The target was a C-X-C motif chemokine from Neobatrachia.

Target sequence: MMFFKAACATLTLFLLFTTAAEAMSLLRSATELRCQCVKLETKQISTKIMANIEVIPSGPHCKNVEVIITLKDGNKVCVDPSASWVERIIKLILERQQNEAEAV

Starting nanobody (residues numbered sequentially): QVQLVESGGGSVQAGGSLRLSCAASGSTSSISLMAWFRQAPGKGREGVAVILLSTYYTDAVKGRFTISQDNAKNTLYLQMNSLKPEDTAMYYCAASSGRIKIPFGGGGFNMDYWGQGTQVTVSS

Co-folded model of the target and the binder:
């Protein structure tokens, strides 16, 4: 029964394609809801209290580039990636000499 | 795994121009950051320019150097105009994948991948 088996295989492939398309649509919707930053801090943060800065590129989880600053107390703050004070911080880090850190 | 290969270095007289290229290969779809660094003889390696949120330059090169990227070819460029003898250095392409974390208590950018470098020599 070659024709029956071929018809079943064709139907199975069609169903797999349609379910994959539906899964891709749901993944896009879910990723837009998964941005880590809900609100942005608008006030400039002193570098004295900063521990690190994280840059999360746009991707499947979030269409926006996200910039998150971890403070020395462990709290995290989301900031506007286009803010001039954020740009100045990135420039200052770029200008530092690349010394291999001996201890982590 | 990402491999970076620089090209376009050479010797020029002061005031001249060079264009550096960096070809990325391997798992390039995961690259989130590309940058140029340089190291002059007897000095530590320093940043030159980075493409991240926008383009960023050190004061030493701003207005003279232009960083650009061809995403389709996974190629990073550095156009260097009005070259000065103090621009003499080994120039390195660097890249990072995924989330970028920069400690304020440490050095500069921690890059995941480095090229072998291309020499730029500017004579007076």
């Amino acid at each position: 029964m070659m024709f029956f088996k071929a018809a079943c295989a064709t139907l199975t492939l069609f169903l797999l394609f349609t379910t994959a398309a539906e899964a891709m649509s749901l993944l896009r919707s879910a990723t837009e809801l998964r941005c880590q930053c809900v609100k942005l801090e608008t006030k400039q943060i002193s570098t004295k209290i900063m521990a690190n800065i994280e840059v999360i590129p746009s991707g499947p989880h979030c269409k926006n580039v996200e910039v998150i600053i971890t403070l020395k107390d462990g709290n995290k703050v989301c900031v506007d990636p286009s803010a001039s004070w954020v740009e100045r911080i990135i420039k200052l880090i770029l200008e530092r000499q690349q010394n291999e850190a001996e201890a982590v | 795994q990402v491999q970076l290969v620089e090209s376009g270095g050479g010797s020029v007289q002061a005031g001249g121009s060079l264009r550096l290229s960096c070809a990325a290969s391997g798992s390039t779809s995961s690259i989130s950051l590309m940058a140029w660094f340089r190291q002059a003889p007897g000095k530590g390696r320093e940043g030159v320019a980075v493409i991240l949120l926008s383009t960023y330059y050190t004061d030493a090169v701003k207005g003279r150097f232009t960083i650009s990227q061809d995403n389709a070819k996974n190629t990073l460029y550095l156009q260097m105009n009005s070259l000065k003898p103090e621009d003499t250095a080994m120039y390195y392409c660097a890249a990072s994948s995924g989330r970028i974390k920069i400690p304020f208590g440490g050095g500069g950018f921690n890059m995941d991948y480095w090229g072998q470098g291309t020499q730029v020599t500017v004579s007076s």

No binding was measured, and every structure and outcome described here was a computational prediction.

## Candidate 1: position 106

The first edit changed glycine 106 to arginine in the binder's CDR3, where the glycine backbone had formed a hydrogen bond with target Arg96. The predicted stability of the complex was essentially unchanged, and the starting design remained the parent sequence. The new arginine only grazed Arg96, a like-charged and therefore unpromising partner.

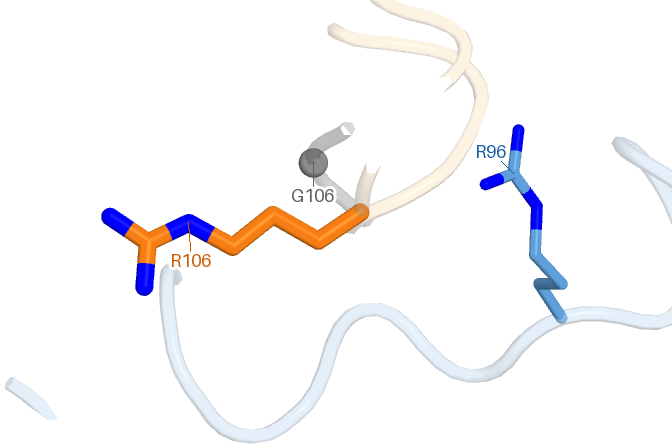
Glycine 106 to arginine beside target Arg96, with the old side chain gray, the new one orange and target residues blue, as in all close-ups. Throughout, dashed lines are the polar contacts of just the one model drawn; the discussion ignores those that don't recur across predictions.

## Candidate 2: position 100

The binder's CDR3 was edited from isoleucine 100 to valine, at a residue that shared a backbone hydrogen bond with Val55 in a target strand. This was predicted to make little difference and was not retained. Valine kept the bond, suggesting that the main chain mattered more here than the lost methyl group.

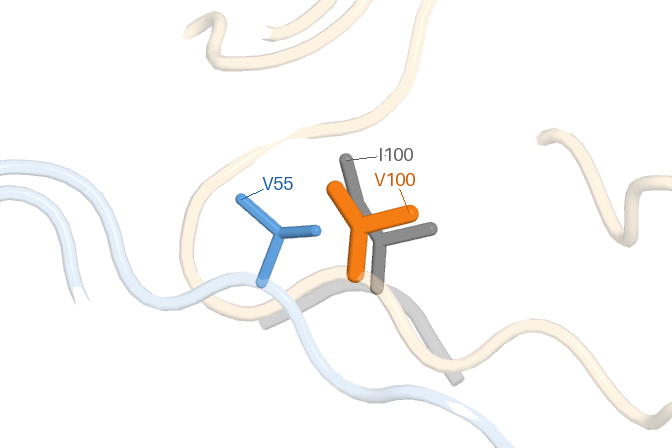
Isoleucine 100 to valine, with target Val55.

## Candidate 3: position 98

This candidate changed glycine 98 to valine in CDR3, where the glycine had lightly brushed target Val55 and Pro57. The edit was predicted to destabilize the complex and was discarded. Valine rested against Pro57, but binder Leu53 lost contact with target Val67 and Ile90. A branched side chain may have shifted the binder off its hydrophobic footing.

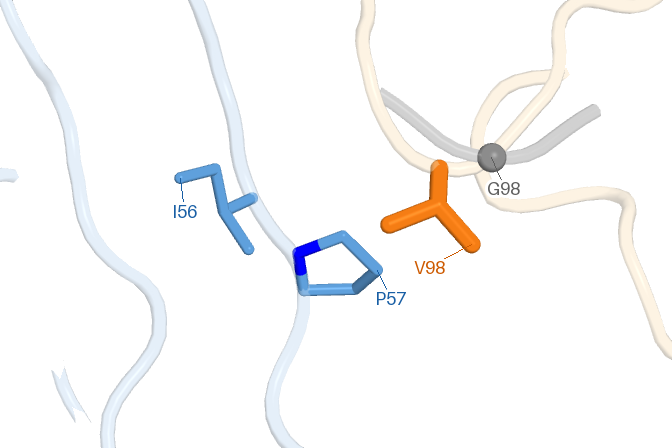
Glycine 98 to valine, with target Ile56 and Pro57.

## Candidate 4: positions 102, 104 and 105

Three CDR3 edits came together: isoleucine 102 to aspartate, phenylalanine 104 to asparagine and glycine 105 to phenylalanine. Binder Ile102 had contacted target Ile53 and Ile93, Phe104 had lain against the target's Met50 to Ile53 stretch, Ile89 and Ile93, and Gly105 had skimmed target Ala51.

The combination was predicted to destabilize the complex and was rejected. Its position on the target could not be modelled reliably, so its contacts were unknown. Placing polar groups against a hydrophobic surface was a plausible cause, although no single edit could be blamed.

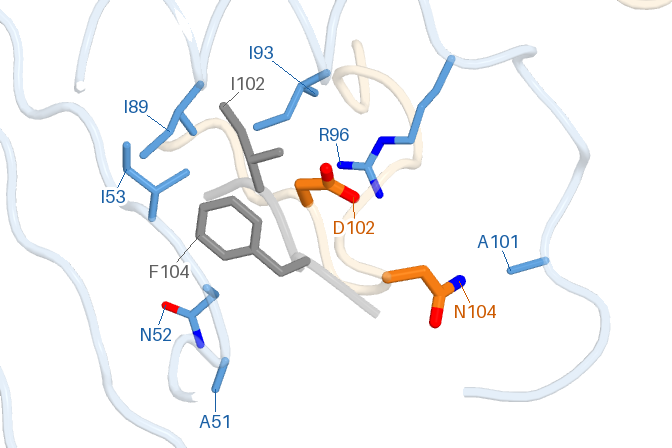
Phenylalanine 104 to asparagine and isoleucine 102 to aspartate, laid onto the parent's pose near target Ala51, Asn52, Ile53, Ile89, Ile93 and Arg96.

## Candidate 5: position 104

The binder next received phenylalanine 104 to isoleucine. Besides its side-chain contacts, the phenylalanine had formed backbone hydrogen bonds with target Ala51 and Arg96. The edit was predicted to stabilize the complex, and this candidate became the parent sequence. Isoleucine preserved those bonds and the contacts from target Met50 to Ile53, while giving up Ile89 and Ile93. The contacts did not explain the gain, though a compact aliphatic group may have fitted more easily than a ring.

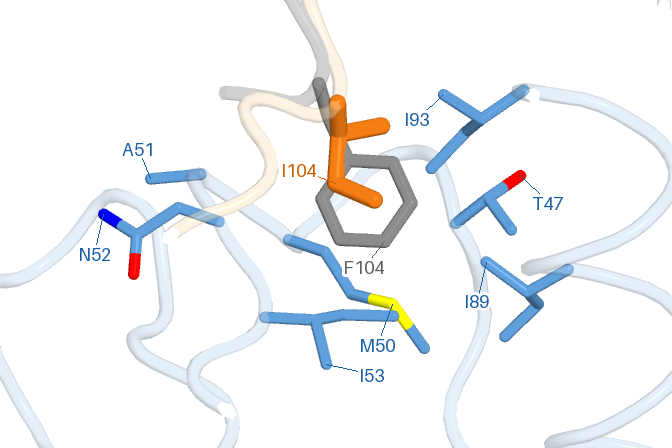
Phenylalanine 104 to isoleucine, with target Thr47, Met50 to Ile53, Ile89 and Ile93.

## Candidate 6: position 58

In CDR2, the edit was threonine 58 to tyrosine, at a residue lying against Leu94 and Glu95 of a target helix. The complex was predicted to be stabilized, so the tyrosine entered the parent sequence. It kept these contacts, reached target Gln98 and formed a hydrogen bond with the Leu94 backbone. Nearby, binder Tyr56 gained contact with target Lys91 and Leu94. A broad ring with a polar tip probably suited this partly hydrophobic, partly polar helix surface.

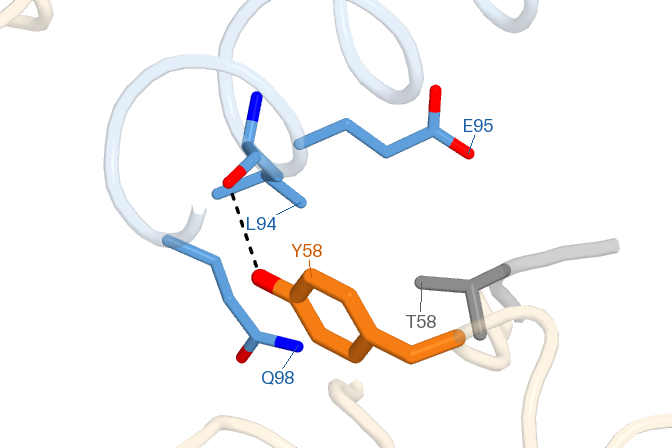
Threonine 58 to tyrosine, with target Leu94, Glu95 and Gln98.

## Candidate 7: position 101

Changing lysine 101 to threonine altered a CDR3 residue that lay alongside target Asn52 and Glu54. Predicted stability stayed about level, and the parent sequence was kept. Threonine touched the same residues, implying that the lysine's positive charge had contributed little despite the nearby glutamate.

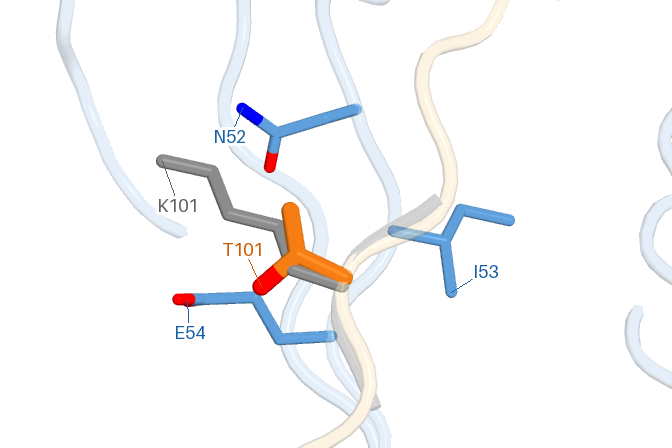
Lysine 101 to threonine, with target Asn52, Ile53 and Glu54.

## Candidate 8: position 104

This edit took isoleucine 104 to leucine. In the parent sequence, the isoleucine contacted target Met50, Ala51, Asn52 and Ile93. The exchange was predicted to be neutral and was not adopted. Leucine held these contacts and added target Thr47, but lost the backbone hydrogen bond to Arg96. The site appeared to accept either aliphatic shape.

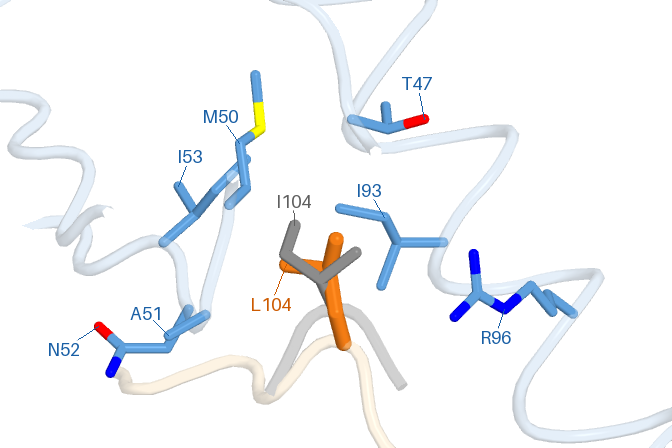
Isoleucine 104 to leucine, with target Thr47, Met50 to Ile53, Ile93 and Arg96.

## Candidate 9: position 32

In CDR1, serine 32 to threonine enlarged a residue that touched target Pro57. No appreciable change in stability was predicted, and serine stayed. Threonine met the same proline, so its extra methyl group apparently found nothing further to cover.

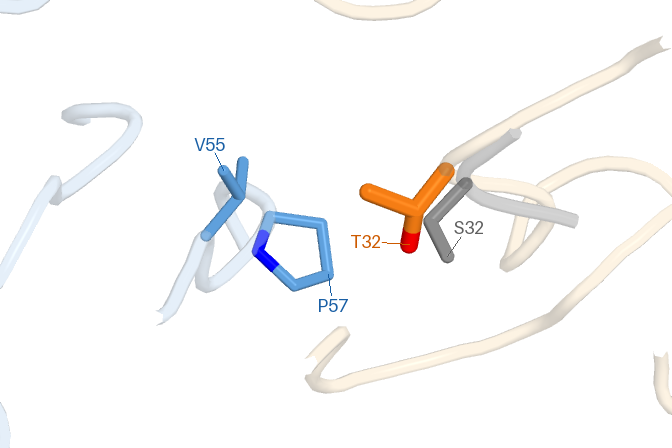
Serine 32 to threonine, with target Val55 and Pro57.

## Candidate 10: position 101

The next candidate carried lysine 101 to leucine, again at the binder residue beside target Asn52 and Glu54. It was predicted to be about as stable as the parent sequence, which it did not replace. Leucine retained both contacts. With charged, polar and hydrophobic side chains performing alike, this position seemed permissive.

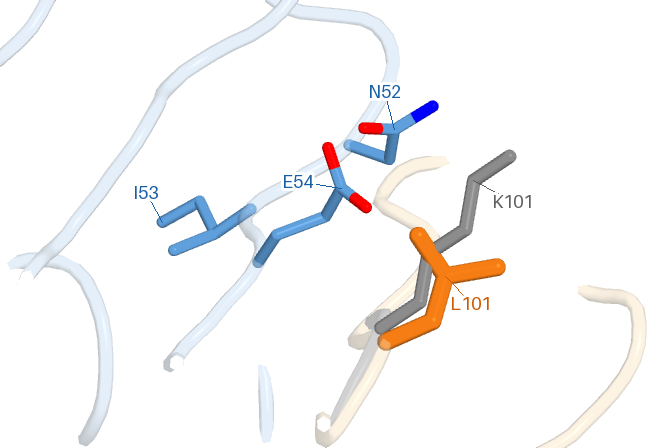
Lysine 101 to leucine, with target Asn52, Ile53 and Glu54.

## Candidate 11: position 98

The edit glycine 98 to proline replaced the binder residue at the fringe of target Val55 and Pro57. It was predicted to destabilize the complex severely and was dropped. The new proline pressed against Pro57, while binder Leu53 lost target Val55 and binder Lys101 lost target Asn52. Taken with the valine result, this suggested that CDR3 needed glycine's small size or backbone freedom here.

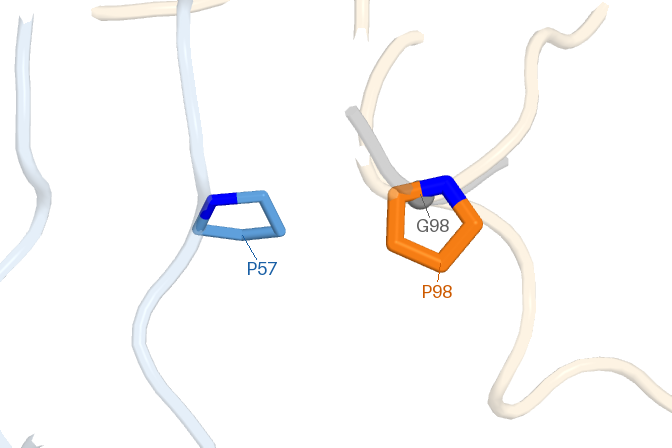
Glycine 98 to proline, with target Pro57.

## Candidate 12: position 102

In CDR3, isoleucine 102 to leucine altered a residue that contacted target Ile93 and shared a backbone hydrogen bond with target Ile53. This edit was predicted to stabilize the complex and was carried into the parent sequence. Leucine kept the bond and nestled among target Ile53, Ile90 and Ile93. Moving the branch point farther from the backbone probably let it fill the hydrophobic space between strand and helix more fully.

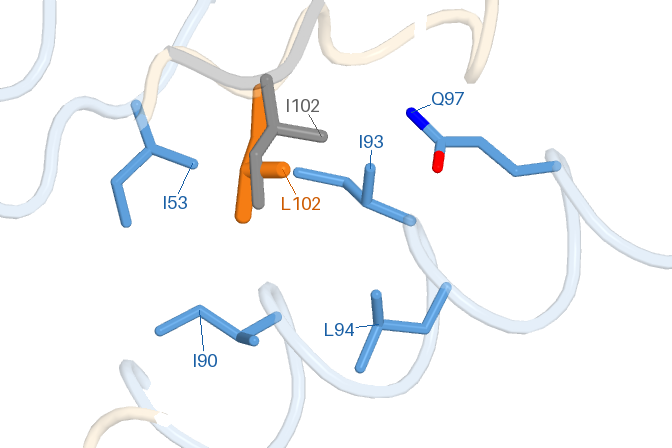
Isoleucine 102 to leucine, with target Ile53, Ile90, Ile93, Leu94 and Gln97.

## Candidate 13: positions 30, 58 and 97

This candidate combined serine 30 to glycine in CDR1, tyrosine 58 to alanine in CDR2 and serine 97 to lysine in CDR3. Neither serine had a persistent target contact, whereas the tyrosine engaged target Leu94 and Gln98. Together the edits were predicted to destabilize the complex, and none was kept. Binder Gly30 and Lys97 also made no lasting contact, and Ala58 only grazed Gln98. The missing ring was the likeliest cause, but this candidate alone could not establish that.

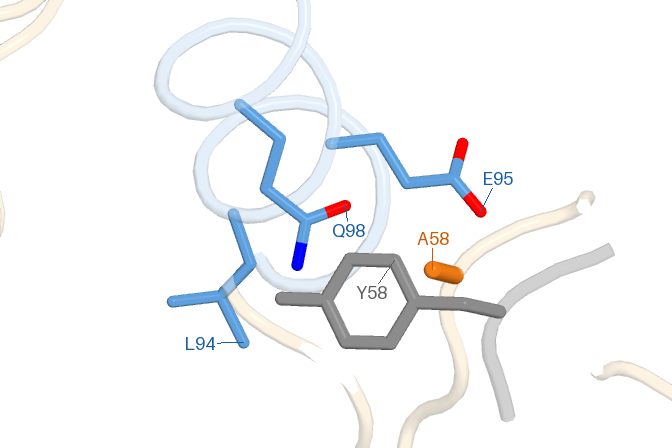
Tyrosine 58 to alanine, with target Leu94, Glu95 and Gln98.

## Candidate 14: position 30

The edit serine 30 to glycine was then made alone, at a binder residue with no regular target partner. It left predicted stability much the same and was not carried forward. Glycine likewise made no sustained contact, so it was unlikely to account for the preceding loss.

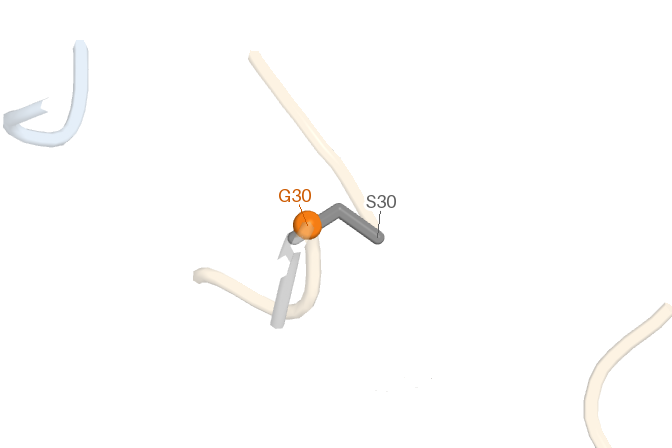
Serine 30 to glycine, with no target residue near enough to draw.

## Candidate 15: position 58

Also tested alone was tyrosine 58 to alanine, removing the binder side chain that lay against target Leu94 and Gln98. This was predicted to destabilize the complex, and the tyrosine was retained. Alanine lost the hydrogen bond and packing at Leu94, only brushing target Gln98 and Asn99, while binder Gly47 lost its hydrogen bond to Gln98. This edit was thus sufficient for a loss, supporting the inference that the tyrosine anchored CDR2 to the helix.

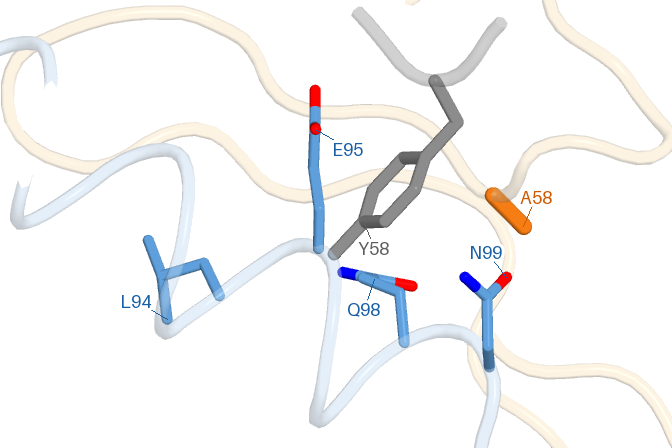
Tyrosine 58 to alanine, with target Leu94, Glu95, Gln98 and Asn99.

## Candidate 16: position 53

In CDR2, leucine 53 to proline replaced a side chain seated among target Val55, Val67, Pro81 and Ile90. The complex was predicted to be destabilized, and the parent sequence stood. Proline contacted only target Val65, and binder Leu102 lost target Ile90. The short ring probably could not fill this hydrophobic patch and may also have distorted the loop.

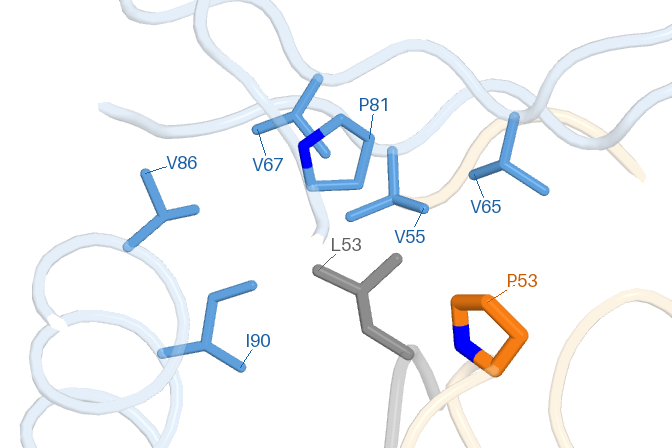
Leucine 53 to proline, with target Val55, Val65, Val67, Pro81, Val86 and Ile90.

## Candidate 17: positions 102, 105 and 109

CDR3 received leucine 102 to tyrosine, glycine 105 to leucine and phenylalanine 109 to valine. Binder Leu102 had sat among target Ile53, Ile90 and Ile93, Gly105 had skimmed target Arg96 and Glu100, and Phe109 had covered target Leu94 and Gln97.

The set was predicted to destabilize the complex strongly and was abandoned. Tyr102 contacted Leu94 in place of Ile90, and Leu105 made only glancing contacts. Val109 formed a backbone hydrogen bond to Gln97 but lacked the phenylalanine's packing. Crowding at position 102 or lost coverage at 109 could have contributed, but the effects were not separated.

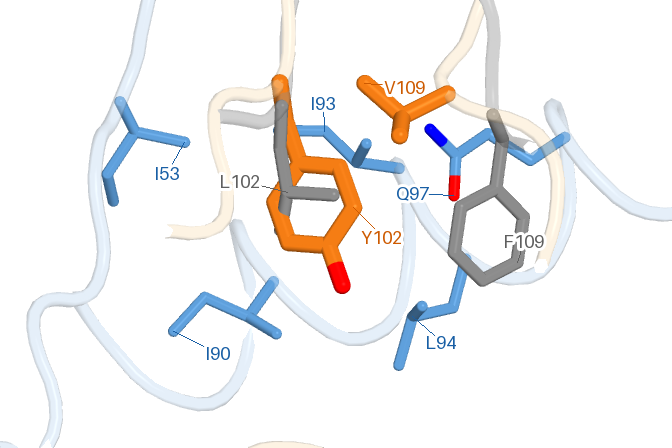
Leucine 102 to tyrosine and phenylalanine 109 to valine, with target Ile53, Ile90, Ile93, Leu94 and Gln97.

## Candidate 18: positions 55, 101 and 108

This candidate joined threonine 55 to arginine in CDR2 with lysine 101 to threonine and glycine 108 to proline in CDR3. Binder Thr55 had no persistent target contact, Lys101 lay beside target Asn52 and Glu54, and Gly108 brushed target Gln97.

The combination was predicted to stabilize the complex, and all three edits entered the parent sequence. Arg55 made no lasting contact, Thr101 kept the lysine's partners, and the Pro108 backbone formed a hydrogen bond with Gln97. Binder Phe109 moved from target Leu94 to Gln98. Proline may have stiffened the loop in a useful shape, and Thr101 alone had been neutral in an earlier parent, but the gain could not be assigned to one edit.

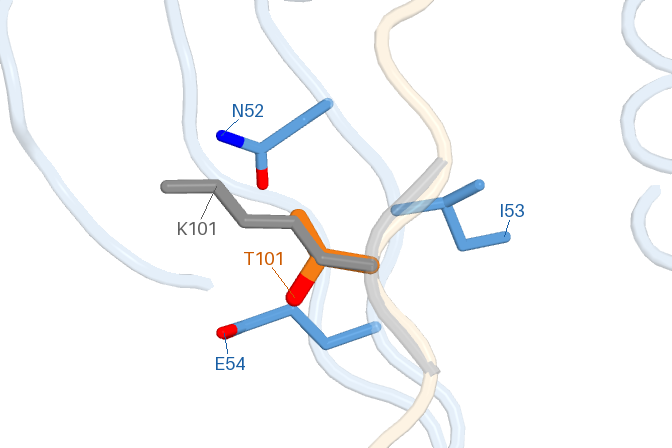
Lysine 101 to threonine, with target Asn52, Ile53 and Glu54.

## Candidate 19: position 102

The edit leucine 102 to alanine shortened the binder side chain lodged among target Ile53, Ile90 and Ile93. A large destabilization of the complex was predicted, so leucine was kept. Alanine preserved the backbone hydrogen bond with Ile53, but its side chain reached only Ile93. The bond apparently could not compensate for an underfilled hydrophobic space.

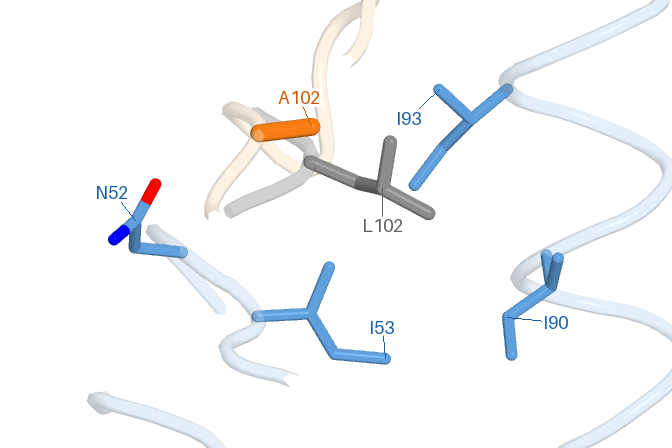
Leucine 102 to alanine, with target Asn52, Ile53, Ile90 and Ile93.

## The resulting design

Candidate 18 was the best design overall, differing from the start at binder Arg55, Tyr58, Thr101, Leu102, Ile104 and Pro108. Its interface was modelled with confidence, and its complex was predicted to be far more stable than the starting one.

Final sequence: QVQLVESGGGSVQAGGSLRLSCAASGSTSSISLMAWFRQAPGKGREGVAVILLSRYYYDAVKGRFTISQDNAKNTLYLQMNSLKPEDTAMYYCAASSGRITLPIGGGPFNMDYWGQGTQVTVSS

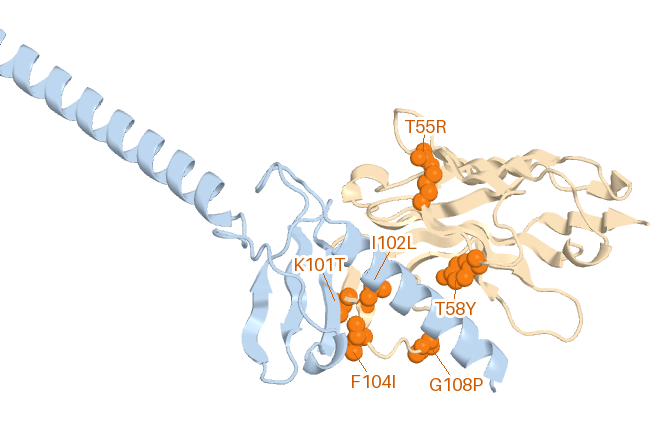
The final complex, with the target pale blue, the binder pale orange and side chains that differ from the start as orange spheres.

## What the predictions favored

The predictions favored a binder that paired its CDR3 backbone, at positions 100, 102 and 104, with target Val55, Ile53 and Ala51, while covering the hydrophobic surface between that strand and the helix bearing Ile90, Ile93 and Leu94. On the binder, leucine was preferred at 102, isoleucine or leucine at 104, and leucine at 53 for the patch around target Val55, Val67 and Pro81. Tyrosine at 58 supplied both packing and a hydrogen bond at target Leu94. Binder Arg99 formed a salt bridge with target Glu54 and Phe109 lay against the helix, though neither was tested alone. Binder positions 30, 32, 100, 101 and 106 tolerated the edits tried, and Arg55 and Pro108 were supported only as part of a combination.

The predictions argued against replacing binder Gly98 with valine or proline, shrinking position 58 or 102 to alanine, and placing proline at 53. Less conclusively, they also disfavored polar side chains at 102 and 104, where the binder met the target's hydrophobic surface.